Reading the interface between a minibinder and redox-active disulfide protein 2

The surface this binder covers is a short stretch of helix and the loops beside it, on redox-active disulfide protein 2 from Bacillota. The binder is a 92-residue miniprotein that faces this patch with its second and third helices.

Target sequence: MNRVYKVLGSGCAKCQKLEENLKEALSQNGENAEVEHVTDFAEIARYGVMSTPALVVDENVVSMGKVLTVDEIKNII

Starting binder sequence: SLRAEYRRLVRQIDRALARYRRIIRRMPAGSFRSRRRRLINIQAYKLAKNLARDAKEEVRDNPGLSAAELREIIRMLRDVRQFVRDAIRANQ

Backbone model:
């Protein structure tokens, strides 16, 4: 089953770094997954997050308000 | 100057947030659909408010902030301002 990963945020440097780290973590795990960057604030708000950047895995918010390292992401996914 | 632009932007966001809060306060909540719509707007308001607050704290707590860092904060705040304005327009 392919998992869907989303990075929620406006596309600032922190959001870009989180997305880079996520793609690297997926690559290291050998996971072929979809990564979407959500910039629409209305859609971001529907997830109930209080801060960005946020990481979503299959519609579950697993982190918000910080730029996870590659290792931290691997421990969560 | 970048600091003057930042201060102006913060004032605009604070005013927009106050207006958005008043609109949300008057939203109907008598049906499941109207309560859901109101909740979505409350969540959007809180996100925008928290992002603006976090930016104010970062600028306040870091007097040595570089021009590049301040430009990044301003860029994020412009997105917040546009979002709040769009949310107000959508709910008038």
């Amino acid at each position: 089953m392919n998992r869907v990963y989303k990075v929620l945020g406006s596309g600032c440097a922190k959001c870009q770094k989180l997305e880079e780290n996520l793609k690297e973590a997926l690559s290291q795990n050998g996971e072929n997954a979809e990564v979407e960057h959500v910039t629409d604030f209305a859609e971001i708000a529907r997830y109930g997050v209080m801060s960005t950047p946020a990481l979503v895995v299959d519609e579950n918010v697993v982190s918000m308000g910080k730029v996870l390292t590659v290792d931290e992401i691997k421990n969560i996914i | 100057s970048l600091r003057a632009e930042y201060r102006r932007l913060v004032r605009q966001i604070d005013r927009a947030l106050a207006r958005y809060r008043r609109i949300i306060r008057r939203m109907p909540a008598g049906s499941f659909r109207s309560r859901r719509r109101r909740l979505i707007n409350i969540q959007a308001y809180k996100l925008a408010k928290n992002l603006a607050r976090d930016a104010k704290e970062e600028v306040r707590d870091n007097p040595g902030l570089s021009a590049a860092e301040l430009r990044e904060i301003i860029r994020m705040l412009r997105d917040v301002r546009q979002f709040v304005r769009d949310a107000i327009r959508a709910n008038q």

Every binding verdict here is a prediction, and the structures too are computed rather than measured. Each candidate is compared with the parent sequence, meaning the best design so far. Mutations are always in the binder, and target residues are marked as such.

V80, in helix 3, rests against target F41. What is your verdict on V80W: tighter, looser or the same predicted binding?

Result: Looser. The candidate cannot be placed reliably on the target, so its contacts are unknown. Tryptophan may be too bulky for the space beside target F41.

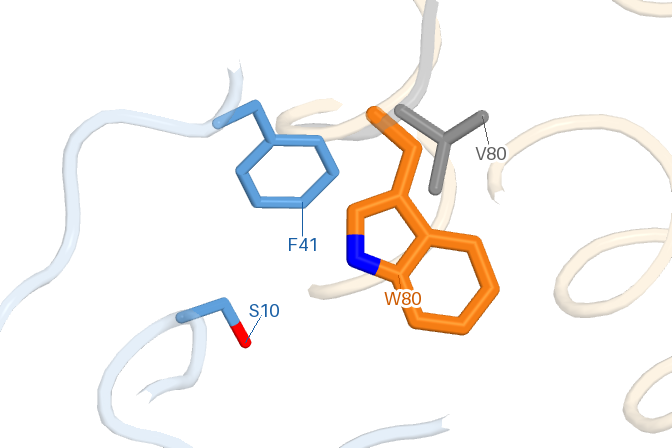
V80W is overlaid on the parent's pose near target S10 and F41, with the old side chain gray, the new one orange and target residues blue. The close-ups each come from a single predicted structure, whose polar contacts are dashed; a bond that most other predictions lack is treated as absent in the text.

L47, in helix 2, lies against target I44 and S51. True or false: L47Q would boost the binder's predicted affinity?

Result: False; predicted affinity goes down. No trustworthy bound arrangement emerges, but a polar amide is probably a poor substitute for leucine beside the nonpolar target I44.

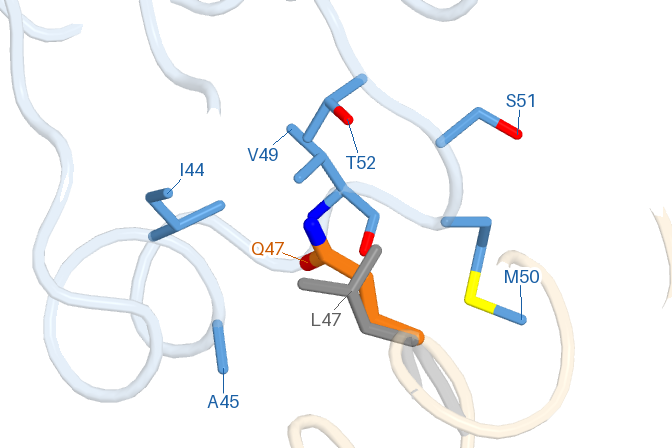
L47Q is overlaid on the parent's pose near target I44, A45, M50 and S51.

K46, in helix 2, touches target M50. How would K46M change the modelled interaction?

Result: It would strengthen it, and K46M enters the parent sequence. M46 still meets target M50, and binder Q43 now does too, while binder E72 loses its contact with target C12 and its hydrogen bond to the backbone of target A13. An uncharged, flexible side chain likely suits the greasy target methionine better than lysine does.

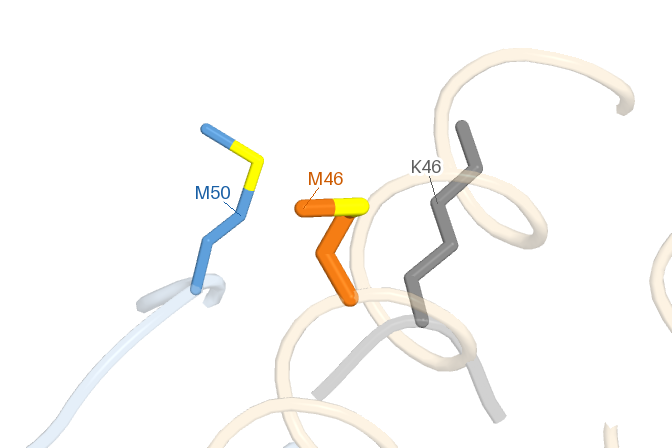
K46M is shown beside target M50.

M76, in helix 3, sits against target S10. Is binding with M76A predicted to be tighter, looser or the same?

Result: About the same, and the parent sequence keeps M76. Alanine only grazes target S10, which suggests that this contact contributes little.

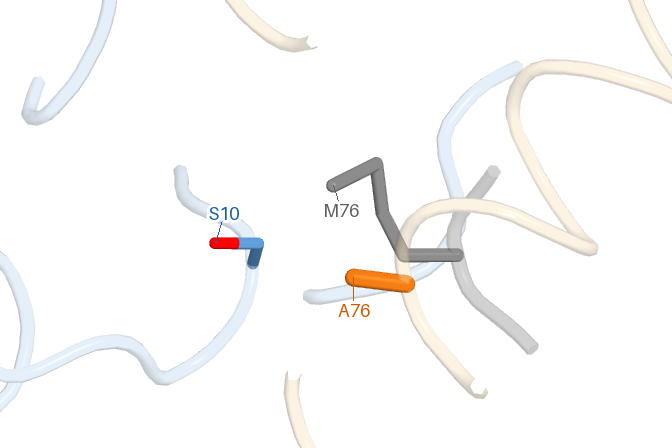
M76A is shown beside target S10.

L51, in helix 2, leans on target F41. True or false: L51T would raise the computed affinity?

Result: True, computed affinity goes up a great deal, and L51T is carried forward. Threonine keeps the contact with target F41, and binder L47 gains one with target V49. The smaller side chain may let helix 2 settle more comfortably, though the contacts do not explain so large a gain.

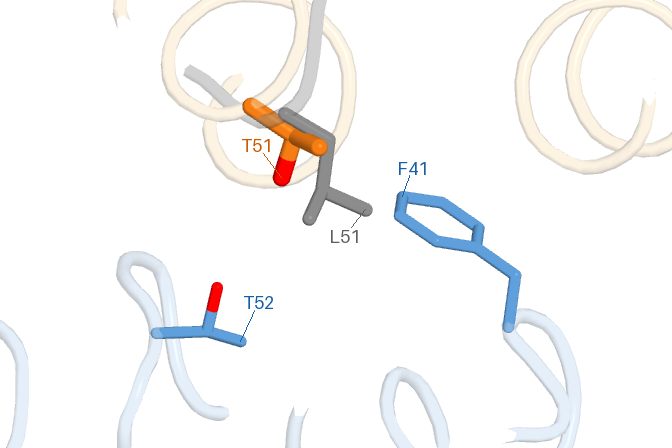
L51T is shown with target F41 and T52.

Binder L47 now nestles among target F41, I44, A45, V49, M50 and S51. What would L47Y do to the predicted interaction?

Result: It would weaken it severely. Tyrosine reaches target T52 but gives up target V49 and S51, and binder Q43 comes away from target M50. The large, rigid ring probably fits this hollow poorly.

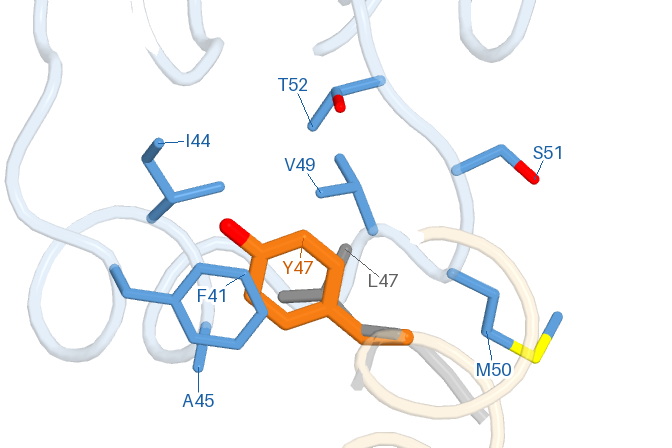
L47Y is shown among target F41, I44, A45, V49, M50, S51 and T52.

V80 still touches target F41 in the parent sequence. What is your call on V80L: tighter, looser or unchanged binding in the model?

Result: Tighter, and V80L joins the parent sequence. Leucine stays on target F41, which binder M76 and D79 now also meet, while binder L47 lets go of target F41, V49 and S51. A little extra reach seems to help helix 3 gather around the aromatic ring.

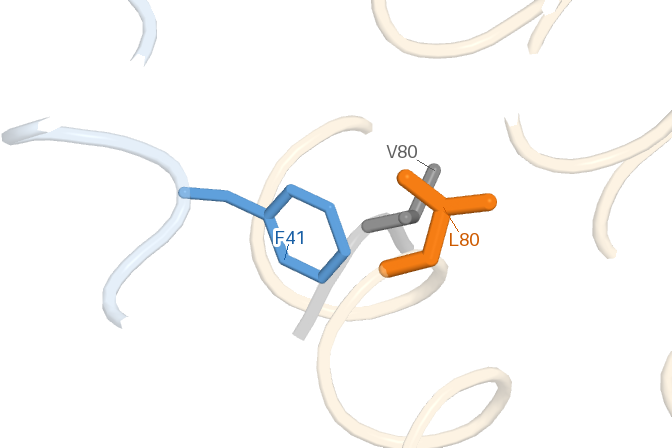
V80L is shown beside target F41.

F83, in helix 3, covers target F41, A42 and A45. True or false: F83L would improve predicted affinity?

Result: False; predicted affinity falls. Leucine retains only the contact with target F41. The broad phenylalanine ring is probably what lets this position span the face of the target helix.

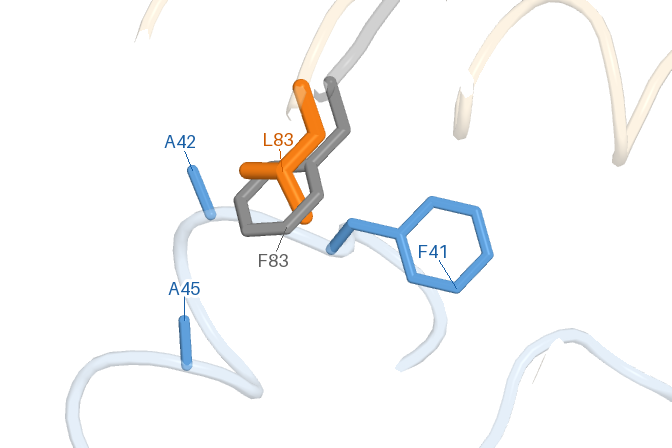
F83L is shown with target F41, A42 and A45.

R75, in helix 3, makes no lasting contact with the target. How would R75H affect the modelled interaction?

Result: It likely wouldn't change it, and R75 stays. Histidine finds no consistent partner either, as expected for a position outside the working interface.

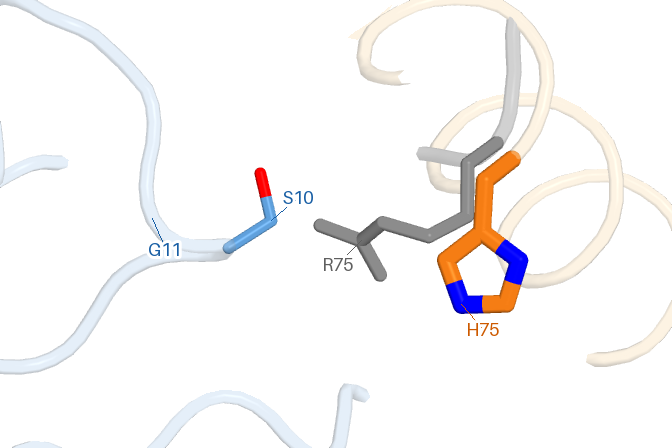
R75H is shown near target S10 and G11.

L80 presses against target F41. Does L80S give tighter, looser or the same predicted binding?

Result: Looser. Serine still touches target F41, but binder M76 no longer does. Binder L47 and A48 pick up contacts with that ring, and L47 also regains target S51. These apparently cannot make up for trading leucine's nonpolar surface for a small polar group.

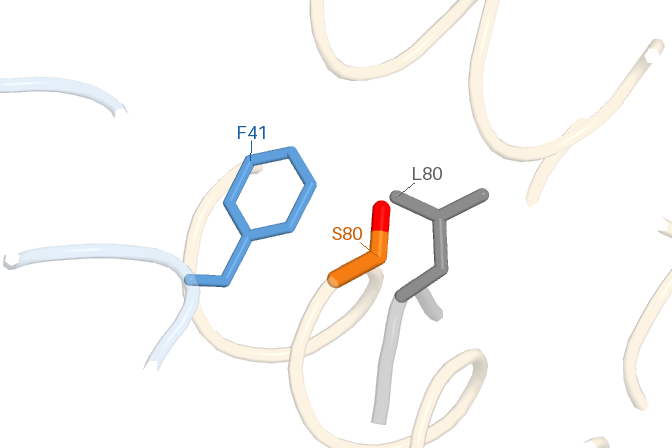
L80S is shown beside target F41.

The parent sequence keeps L80 against target F41. True or false: L80W would increase the expected affinity?

Result: False; expected affinity drops sharply. Tryptophan contacts target F41 and binder L47 regains target S51, but binder T51 is parted from target F41. Together with V80W, this suggests that so large a side chain crowds the site.

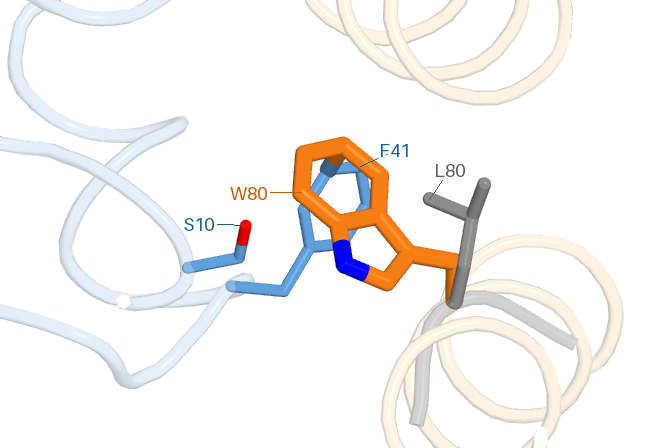
L80W is shown with target S10 and F41.

Binder R75 remains without a regular partner on the target. How would R75Y alter the predicted interaction?

Result: It would probably leave it as it is, and the mutation is not kept. Tyrosine also forms no stable contact, so neither charge nor ring seems to matter much here.

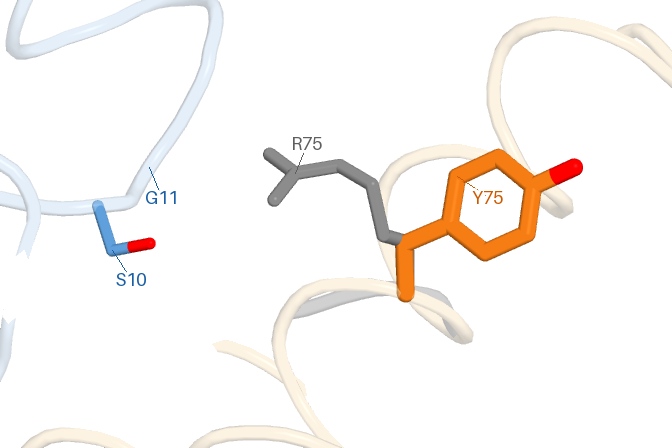
R75Y is shown near target S10 and G11.

The next candidate carries L80A, replacing the leucine that meets target F41. Is modelled binding tighter, looser or the same?

Result: Looser. Alanine remains in touch with target F41 and binder L47 gains a contact there, but binder M76 loses its own. Since alanine and serine both fall short, lost bulk is a likelier cause than polarity alone.

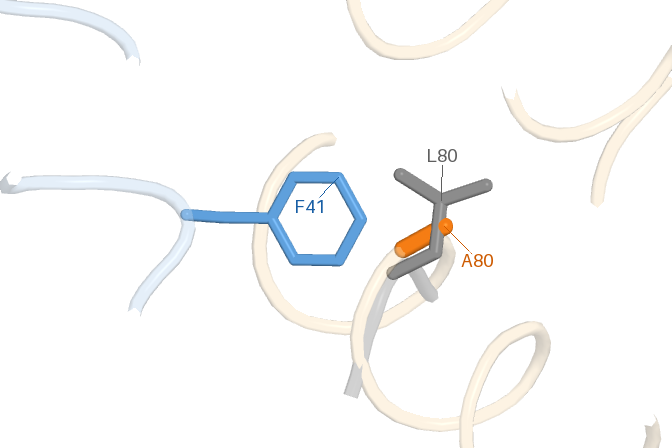
L80A is shown beside target F41.

Binder N50, in helix 2, forms a hydrogen bond to the backbone of target M50. True or false: N50Y would lift the predicted affinity?

Result: False; predicted affinity declines. Tyrosine merely brushes target M50, and the hydrogen bond is gone. Its hydroxyl presumably sits too far out to stand in for asparagine's short amide.

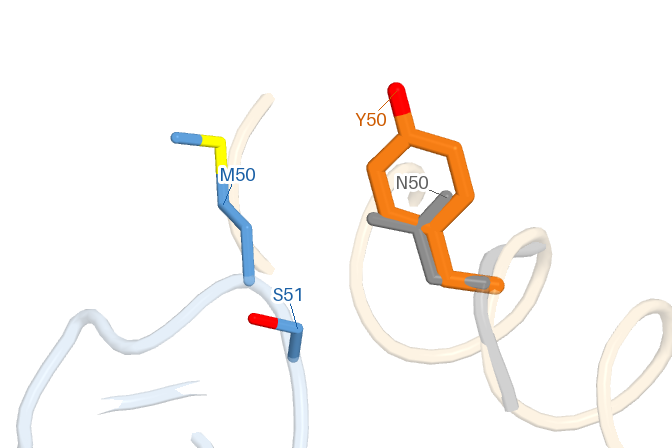
N50Y is shown with target M50 and S51.

In the current parent sequence, L47 contacts target I44, A45 and M50. How would L47P change the computed interaction?

Result: It would weaken it greatly. Proline keeps only target M50, binder N50 loses its hydrogen bond, and binder F83 leaves target A45. New contacts join binder I42 to target M50 and binder D54 to target K14, and binder Q43 hydrogen bonds to the backbone of target G48. Proline lacks the backbone NH that a helix relies on, so it may distort helix 2 as well as remove leucine's bulk.

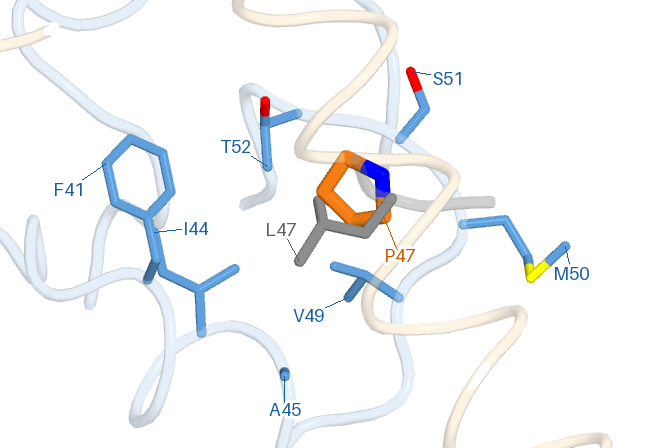
L47P is shown among target F41, I44, A45, M50 and their neighbours.

Q43, in helix 2, lies along target G48 and M50. What is your verdict on Q43I: tighter, looser or the same in the prediction?

Result: Much the same, so Q43 stays. Isoleucine meets the same target residues, although binder F83 slips off target A45. The glutamine amide appears to be dispensable.

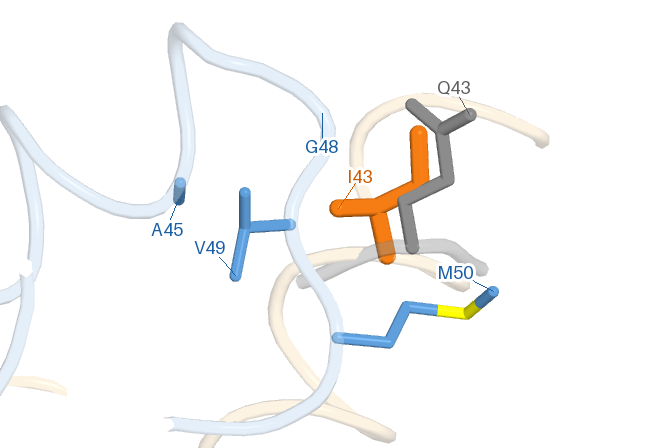
Q43I is shown with target A45, G48, V49 and M50.

Binder N50 still holds its hydrogen bond to the backbone of target M50. True or false: N50L would boost the modelled affinity?

Result: False; modelled affinity goes down. Leucine only skims target M50 and S51, and binder M76 loses target S10. Leucine is close to asparagine in size but its side chain cannot hydrogen bond, so the missing bond is the likely cost, as with tyrosine.

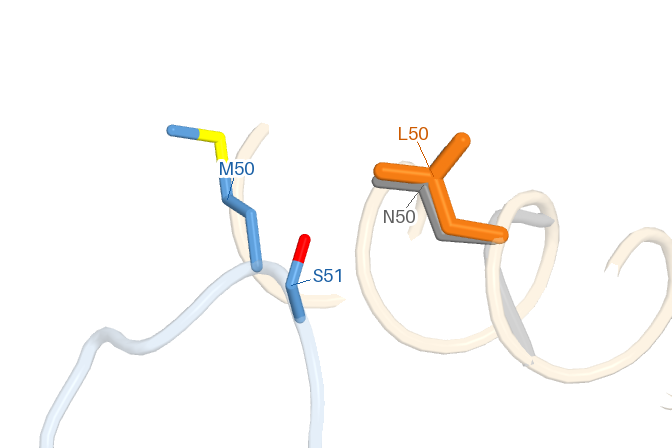
N50L is shown with target M50 and S51.

The best design of the series is K46M+L51T+V80L. It is predicted to bind far better than the starting sequence, and its interface is modelled with confidence.

Final binder sequence: SLRAEYRRLVRQIDRALARYRRIIRRMPAGSFRSRRRRLINIQAYMLAKNTARDAKEEVRDNPGLSAAELREIIRMLRDLRQFVRDAIRANQ

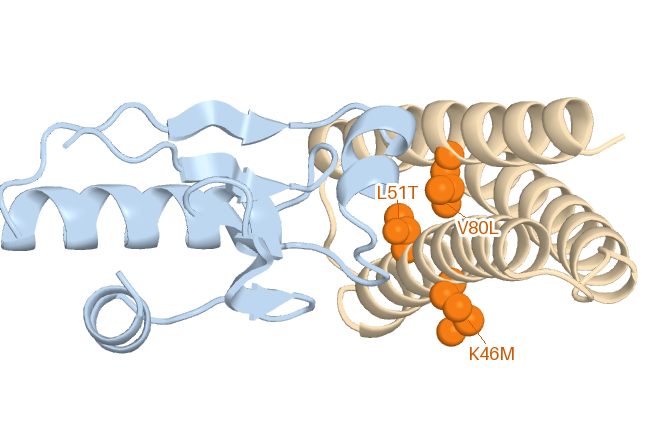
The whole final complex is shown with the target pale blue, the binder pale orange and the side chains of K46M+L51T+V80L as orange spheres.

The predictions favor a binder organized around target F41 and M50. Target F41 is surrounded by binder T51, M76, D79, L80 and F83, and side chain size appears to matter here. Position 51 does far better with threonine than with leucine. Position 80 does best with leucine, ahead of the smaller valine, alanine and serine and the much larger tryptophan. Position 83 prefers phenylalanine, whose ring extends to target A42 and A45, over leucine.

Around target M50, the predictions favor methionine over lysine at binder position 46, leucine at 47 to bridge the target's helix and loop, and asparagine at 50 to hydrogen bond with the loop's backbone. Binder positions 43, 75 and 76 tolerate the mutations tried. The changes to avoid are glutamine, tyrosine or proline at 47, a very small or very large side chain at 80, a shorter reach at 83, and any replacement at 50 that gives up the hydrogen bond.